Student: The target is a Rieske domain-containing protein from a Deltaproteobacteria bacterium, possibly just one domain of it. Rieske domains typically hold an iron-sulfur cluster. The binder is a nanobody, and both chains are numbered straight through from their first residue.
Target sequence: MSIWGSRRSASFTITGRSTSTSSAVGRRTAVPDPGPDAELRWVDVPIEIPAEGQVATFEVGDLALLLCNAAGTPYVLHDQCPHVRVSMAGALIRGTLLECPLHGGLMDVRDGSPQGMPIRRPGTCYAVRSEGDALQVAVPA
Starting nanobody: QVQLQESGGGLVQAGGSLRLSCAASGSISSDNRRTWYRQAPGKQREWVATMGPEGDPYYASSVEGRFTLSRDNAKNTVYLQMNSLKPEDTAVYYCNLYQDLEDYWGQGTQVTVSS

Predicted complex (target, then binder):
């Protein structure tokens, strides 16, 4: 879900997702739910948001994560290319489309959707929020 | 500069079929991407399917095997053929066109699948 470029798409996006309140949820904000018995916890992102169009890697426990700056909005993905299950460190983003550096597959960082071969399955997205001066990400407990 | 018109929604019995259309007009780039999303009441918008600029289709797992994308480049129209419909497919379906780093959205078309 982008708040860039097309204000109309962001503003009518969802019932409770007006542009005024949910912009930090970089979704698609559509973080894949871990299932009915799973719990989420919010943790601080321990790195600075990279420059626009760039990514940076970090970890929470054993979970490898990718912090993305798409047109000024932070998004967090699992740091695993859906094509070959390797890190996407060094990927570049144009608008909301991330290009995996290994084989050039494309996905939309807002919802993980495949946008270009060889990526055929969605990446995993994690919800993001601002908490005071910190950026936080929701990860499985 | 770009306008989208969805059509083809309606009321259908479970197990039935509908075909949605997303017609685009205006300045359409040949490398545009067309995506269907859906939103049921009280739920977040859900990605359904994407037609990439080379004509490669991608589907969410919940619809793969039942929904099929196709396109008519002469009409700048992308179709979503929805077969074996289930009550959980009930939603407003939205078409998105992405080109030149911008999103364009249609108004949505209601699909209602009765049991």
């Amino acid at each position: 879900m982008s708040i860039w470029g097309s204000r109309r798409s962001a503003s009518f996006t969802i019932t409770g997702r007006s542009t005024s309140t949910s912009s930090a949820v970089g979704r698609r904000t559509a973080v894949p739910d871990p299932g009915p018995d799973a719990e989420l916890r919010w943790v601080d992102v321990p790195i600075e948001i990279p420059a626009e169009g760039q990514v940076a890697t970090f970890e929470v426990g054993d979970l490898a994560l990718l912090l993305c700056n798409a047109a000024g909005t932070p998004y967090v993905l699992h740091d695993q290319c859906p094509h070959v299950r390797v890190s996407m460190a060094g990927a570049l983003i144009r608008g909301t489309l991330l290009e995996c550096p290994l084989h050039g597959g494309l996905m939309d960082v807002r919802d993980g959707s495949p946008q270009g071969m060889p990526i055929r399955r969605p990446g995993t997205c994690y919800a993001v929020r601002s908490e005071g001066d910190a950026l936080q990400v929701a990860v499985p407990a | 500069q770009v306008q989208l018109q969805e059509s083809g929604g309606g009321l259908v019995q479970a197990g039935g079929s509908l075909r949605l259309s997303c017609a685009a007009s205006g300045s359409i780039s040949s490398d545009n991407r067309r995506t269907w999303y859906r939103q049921a009441p009280g739920k977040q918008r859900e990605w359904v399917a994407t037609m990439g600029p080379e004509g490669d289709p991608y589907y969410a797992s919940s619809v793969e095997g039942r929904f099929t994308l196709s396109r008519d480049n002469a009409k700048n129209t992308v179709y979503l053929q929805m077969n074996s419909l289930k009550p959980e497919d009930t939603a407003v379906y939205y078409c998105n066109l992405y080109q030149d780093l911008e999103d364009y959205w249609g108004q949505g078309t209601q699909v209602t699948v009765s049991s």
Where does the nanobody sit?

Tutor: It sits over two neighbouring stretches of the target, Arg94 to Leu97 and Arg110 to Pro122. In the starting model, binder Arg33 in CDR1 lies against the target's Leu97. Tyr58 in CDR2 covers Pro114, Gln115, Gly116, Met117 and Arg120, and hydrogen-bonds to the backbone of Met117. In CDR3, Leu101 rests on Gly95 and Asp103 forms a salt bridge with Arg110. From the framework, Trp47 packs on Ser113, Pro114 and Pro122, and Tyr37 hydrogen-bonds to Asp111. Structures and outcomes alike are computed, not measured: the effect of each change is inferred from how a structure prediction model scores the interface.

Student: Should R33L/Y58F be considered a gain-of-binding variant?

Tutor: No, it is predicted to lose binding, by a large margin, so the start remains the running best. Leu33 gives up the positive charge of Arg33, and Phe58 gives up the hydroxyl of Tyr58. The model finds no reliable placement for this variant, so its new contacts are unknown and the two swaps can't be separated.

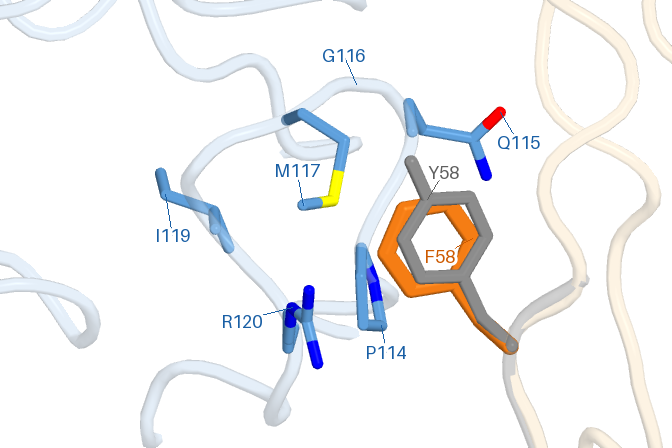
Close-up of Y58F, laid onto the earlier design's pose, with the old side chain gray, the new one orange and the target's Pro114, Gln115, Gly116, Met117, Ile119 and Arg120 blue. Throughout, dashed lines are the polar contacts of just the one model drawn; the text counts only contacts that most of the models share.

Student: Tell me whether Y58R/L101M affects how the binder binds the target.

Tutor: It seems to: predicted binding weakens greatly, and the start stays in place. Tyr58 had a broad contact with the Pro114 to Met117 loop. Arg58 replaces that aromatic ring with a charged chain near the target's own Arg120, which probably suits the spot poorly. Met101 is still hydrophobic, like Leu101, but its share is unknown, since the pose is again unreliable.

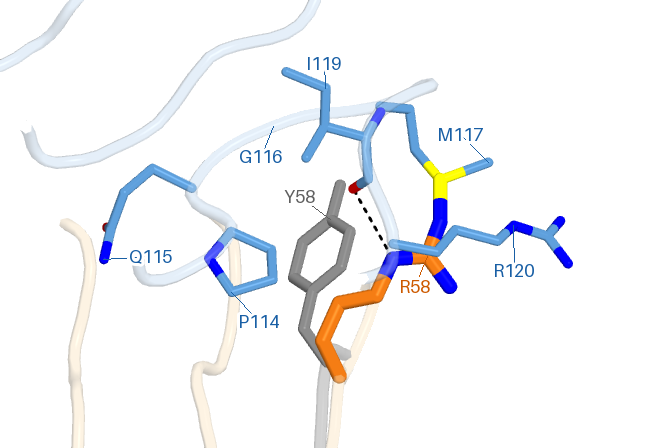
Close-up of Y58R beside the target's Pro114, Gln115, Gly116, Met117, Ile119 and Arg120.

Student: Should Y59E/D103H go into the affinity-maturation round?

Tutor: No; it seems to undermine binding in the prediction, and the start is kept. Tyr59, in CDR2, only grazes the target's Arg121, while Asp103 pairs with Arg110. His103 lacks the negative charge for that salt bridge, a likely part of the loss. Glu59 might have suited Arg121 by charge, but no dependable pose shows whether they meet.

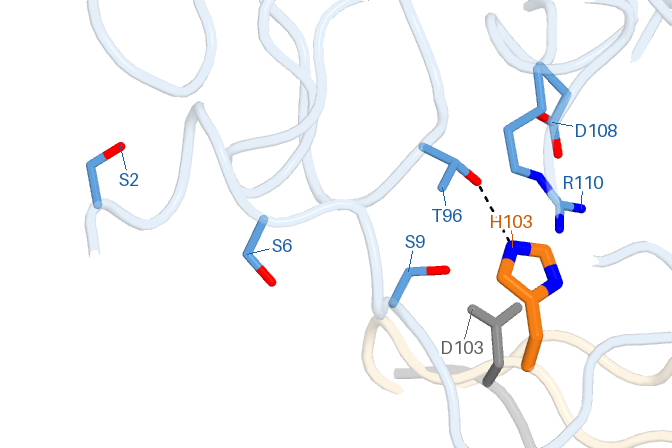
Close-up of D103H with the target's Ser2, Ser6, Ser9, Thr96, Asp108 and Arg110.

Student: What about R33I/L101P: should it be considered a gain-of-binding variant?

Tutor: No, it is predicted to lose binding heavily, and the start is still the running best. Ile33 is another uncharged replacement for the arginine over Leu97. Pro101 replaces the leucine on Gly95 with a residue that restricts the backbone, which may disturb CDR3. Either swap could be responsible, and the model offers no trustworthy contacts to decide it.

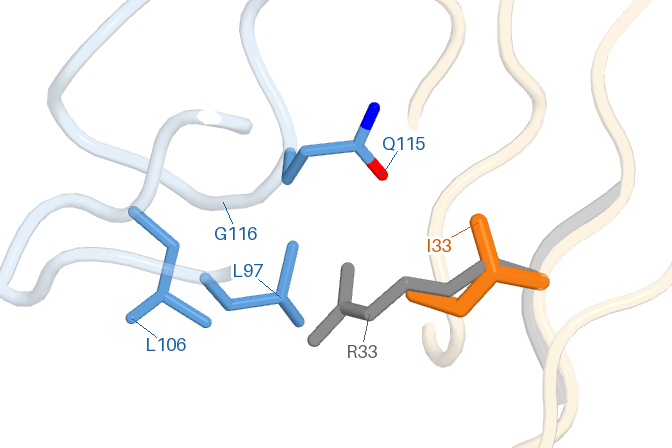
Close-up of R33I, laid onto the earlier design's pose, near the target's Leu97, Leu106, Gln115 and Gly116.

Student: Does Y58F/L101I affect how the binder binds the target?

Tutor: It seems to: predicted binding improves, and this variant becomes the running best. Phe58 loses the hydrogen bond to Met117's backbone and the contact with Arg120, yet still packs on Pro114, Gln115, Gly116 and Met117. An aromatic ring without a hydroxyl may be enough for this largely nonpolar patch. Ile101 touches Gly95 only lightly, and the pose shifts, so the gain belongs to the pair.

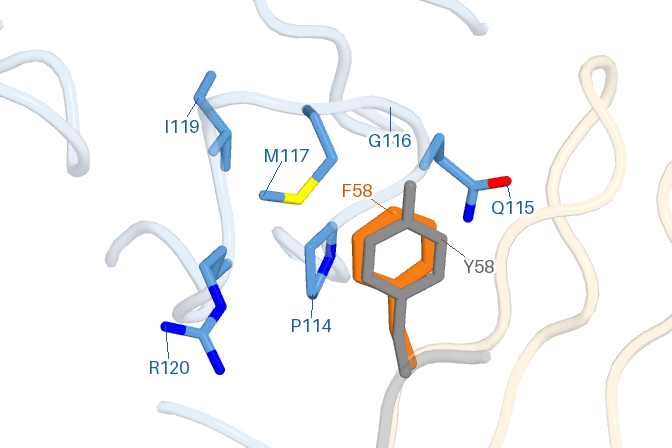
Close-up of Y58F beside the target's Pro114, Gln115, Gly116, Met117, Ile119 and Arg120.

Student: Starting from that design, should R33K/P53Y go into the affinity-maturation round?

Tutor: No; the prediction is that it undermines binding badly, so Y58F/L101I stays. In the shifted pose, Arg33 hydrogen-bonds to the target's Thr96 and Gln115, packs on Leu97 and pairs with Asp108, despite lying near the like-charged Arg110. Lys33 keeps the charge but has fewer hydrogen-bonding groups, which may be too few here. Tyr53 also replaces a CDR2 proline that packed on Gln115, and without a reliable pose the blame can't be divided.

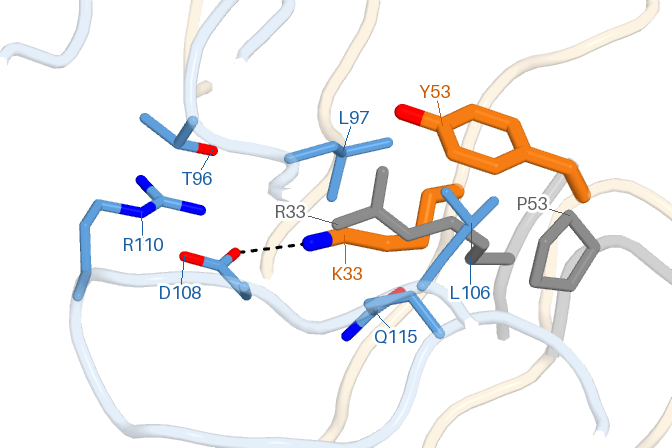
Close-up of R33K and P53Y near the target's Thr96, Leu97, Leu106, Asp108, Arg110 and Gln115.

Student: Should G52L/D103E be considered a gain-of-binding variant?

Tutor: No, a large loss of binding is predicted, and the running best is unchanged. Gly52, in CDR2, lies lightly against the target's Gln115, where leucine's bulk may not fit. Glu103 keeps the negative charge that Asp103 offers Arg110, but on a longer side chain. No confident placement shows whether the salt bridge survives, so the cause stays open.

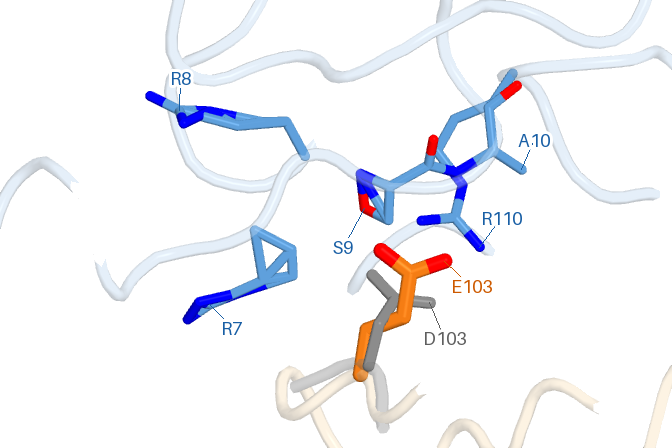
Close-up of D103E, laid onto the earlier design's pose, with the target's Arg7, Arg8, Ser9, Ala10 and Arg110.

Student: Tell me whether I101F/E102S affects binding to the target.

Tutor: It seems to: binding is predicted to improve, and both swaps join the running best. Ile101 only brushed Gly95, whereas Phe101 packs on the target's Ala71 and Gly95. The larger aromatic surface plausibly helps. Residue 102 has no steady target contact before or after, so the contacts don't show what Ser102 contributes.

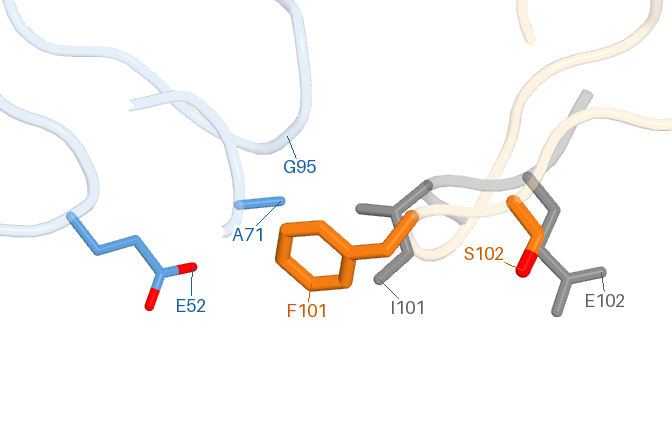
Close-up of I101F and E102S near the target's Glu52, Ala71 and Gly95.

Student: With Phe101 now in place, should Y98F/F101R go into the affinity-maturation round?

Tutor: No; it seems to undermine binding strongly in the model, and Phe101 stays. Tyr98, also in CDR3, packs on the target's Thr96 and Arg110; Phe98 merely skims Gly95 and Thr96. Arg101 loses Ala71 and keeps only a light touch on Gly95. Swapping an aromatic for a charged chain near the target's Arg94 is a plausible handicap, though both positions changed and the pose moved.

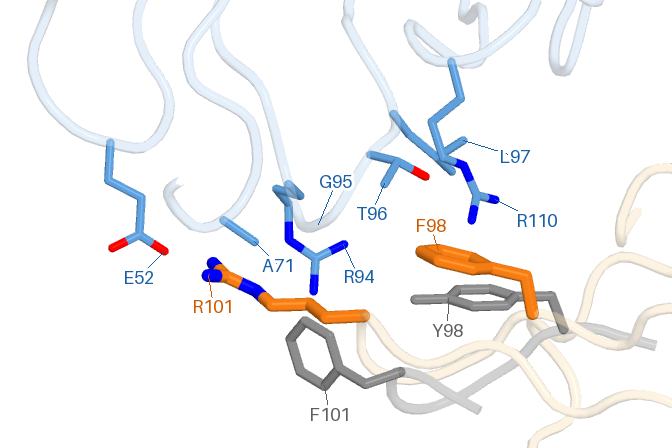
Close-up of Y98F and F101R with the target's Glu52, Ala71, Arg94, Gly95, Thr96, Leu97 and Arg110.

Student: Should Y98Q/F101L be considered a gain-of-binding variant?

Tutor: No, it is predicted to lose binding, so the running best holds. Gln98 does hydrogen-bond to the target's Thr96 and Arg110, but the tyrosine's ring is gone. Leu101 only grazes Arg94 and Gly95, where Phe101 had packed on Ala71 and Gly95. The new polar contacts apparently don't make up for the lost aromatic surface across the two positions.

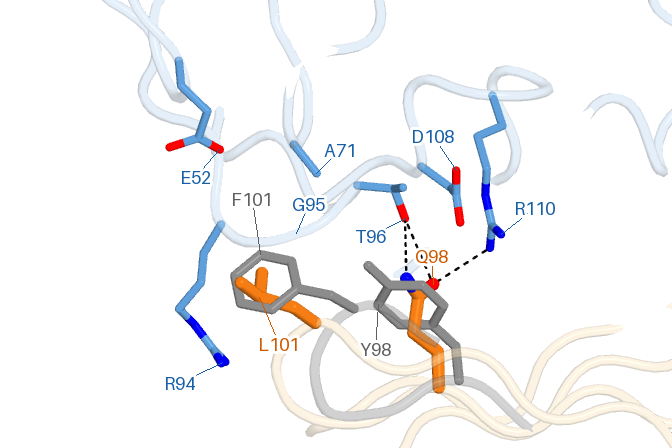
Close-up of Y98Q and F101L near the target's Glu52, Ala71, Arg94, Gly95, Thr96, Asp108 and Arg110.

Student: Does T50L/F58L affect how the binder binds the target?

Tutor: It seems to: predicted binding weakens greatly, and the running best is kept. Leu58 holds on to Pro114 and Met117 but loses Gln115 and Gly116, consistent with a smaller, non-aromatic side chain covering less of the loop. Leu50 packs on Gln115, where Thr50 had only light contacts, yet that doesn't rescue the pair. The whole pose differs, so the damage can't be pinned on one swap.

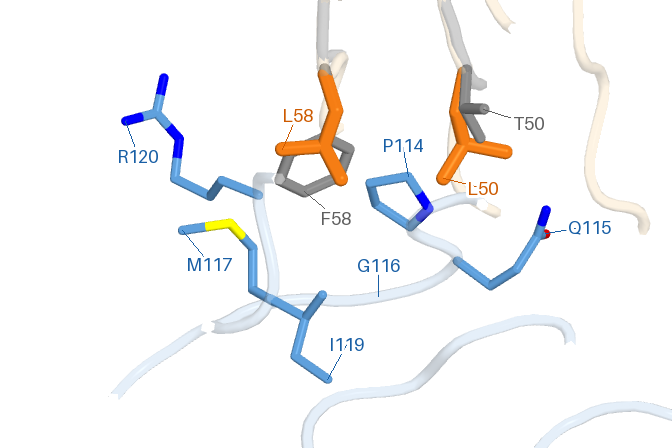
Close-up of T50L and F58L, with the old binder laid onto the new pose, beside the target's Pro114, Gln115, Gly116, Met117, Ile119 and Arg120.

Student: Should Y59G/D103R go into the affinity-maturation round?

Tutor: No; a severe loss of binding is predicted, and Asp103 is retained. Arg103 would set a positive charge where a negative one had paired with the target's Arg110, so repulsion is a reasonable suspicion. Gly59 also removes the side chain that grazed Arg121. The pose is unreliable, so neither effect is confirmed.

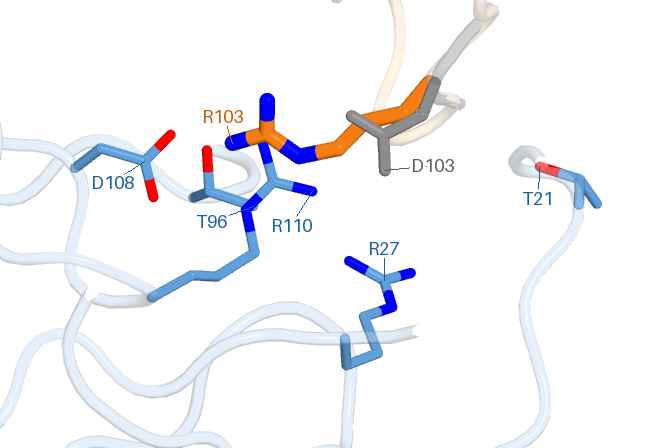
Close-up of D103R, laid onto the earlier design's pose, with the target's Thr21, Arg27, Thr96, Asp108 and Arg110.

Student: Should G52A/F101W be considered a gain-of-binding variant?

Tutor: Yes, it is predicted to gain binding, and it becomes the running best. Trp101 packs on the target's Arg94 and Gly95, giving up Ala71; its large aromatic surface may suit that spot. Ala52 touches Gln115 as lightly as Gly52 did. The pose shifts too: Arg33 trades its bonds to Thr96 and Asp108 for packing on Gln115 and a hydrogen bond to that residue's backbone, and it moves away from Arg110. Thr50 gains a hydrogen bond to Gln115. The credit is shared.

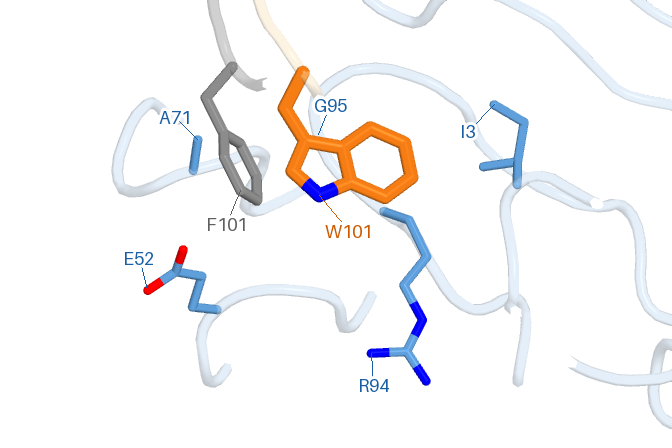
Close-up of F101W near the target's Ile3, Glu52, Ala71, Arg94 and Gly95.

Student: Tell me whether T50H/D103H affects binding from there.

Tutor: It seems to: binding is predicted to weaken greatly, so the Trp101 design stays. Thr50 now packs on and hydrogen-bonds to Gln115, and the bulkier His50 may not fit as well. His103 again lacks the firm negative charge that faces Arg110. With no dependable pose, the two losses can't be weighed against each other.

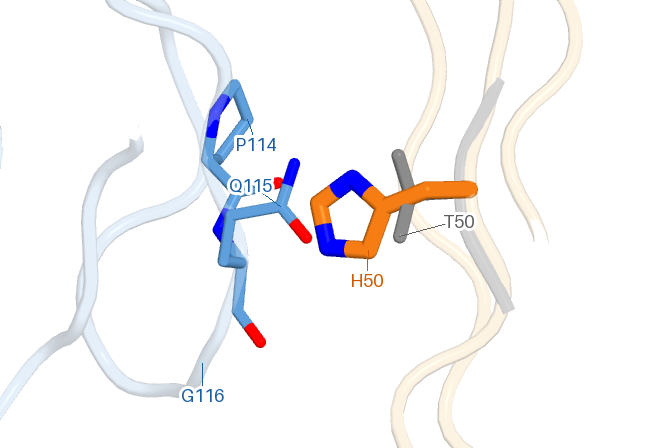
Close-up of T50H, laid onto the earlier design's pose, beside the target's Pro114, Gln115 and Gly116.

Student: And D31L/F58I: should it go into the affinity-maturation round?

Tutor: No; it seems to undermine binding by a wide margin in the prediction, and the running best is unchanged. Ile58 is hydrophobic but has no ring to lay over Pro114 to Met117, a likely weakness. Asp31, in CDR1, had no steady target contact, so the contacts say nothing about what Leu31 does.

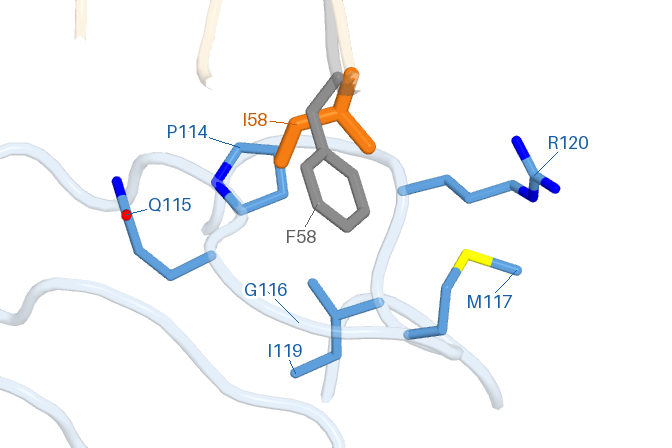
Close-up of F58I, laid onto the earlier design's pose, with the target's Pro114, Gln115, Gly116, Met117, Ile119 and Arg120.

Student: Which design comes out on top overall?

Tutor: The one carrying G52A, Y58F, L101W and E102S relative to the start. It is predicted to bind far better than the start, though the model is only moderately confident in its interface, and whether it really binds is unknown.
Best design: QVQLQESGGGLVQAGGSLRLSCAASGSISSDNRRTWYRQAPGKQREWVATMAPEGDPFYASSVEGRFTLSRDNAKNTVYLQMNSLKPEDTAVYYCNLYQDWSDYWGQGTQVTVSS

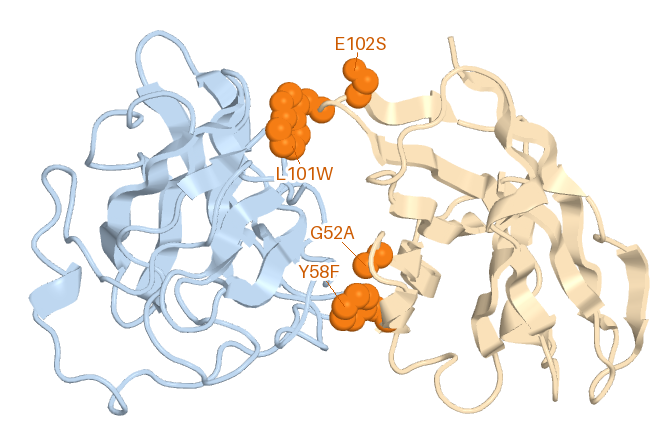
The whole final complex, target pale blue and binder pale orange, with the side chains that differ from the start as orange spheres.

Student: So what does this target want from a binder?

Tutor: The predictions favor an aromatic side chain at binder position 58, over the target's Pro114 to Met117 loop. Phenylalanine appears in two improved designs' worth of background and in the best one, while the variants with arginine, leucine or isoleucine there all fall back. Position 101, beside Arg94 and Gly95, favors a large aromatic: phenylalanine and then tryptophan came in with gains, while arginine and leucine came in with losses.

Keep Arg33. Leucine, isoleucine and lysine all accompany large losses, so neither grease nor charge alone seems to replace it. Keep Asp103 opposite Arg110 too: histidine, arginine and even glutamate accompany losses, so length may matter as well as charge. Tyr98 and Thr50 look worth keeping, and position 52 seems to accept alanine more readily than leucine.

Avoid placing positive charge at 58, 101 or 103, close to the target's own arginines. Hold all of this with some doubt, because every variant changed two positions at once, and no swap was tested alone.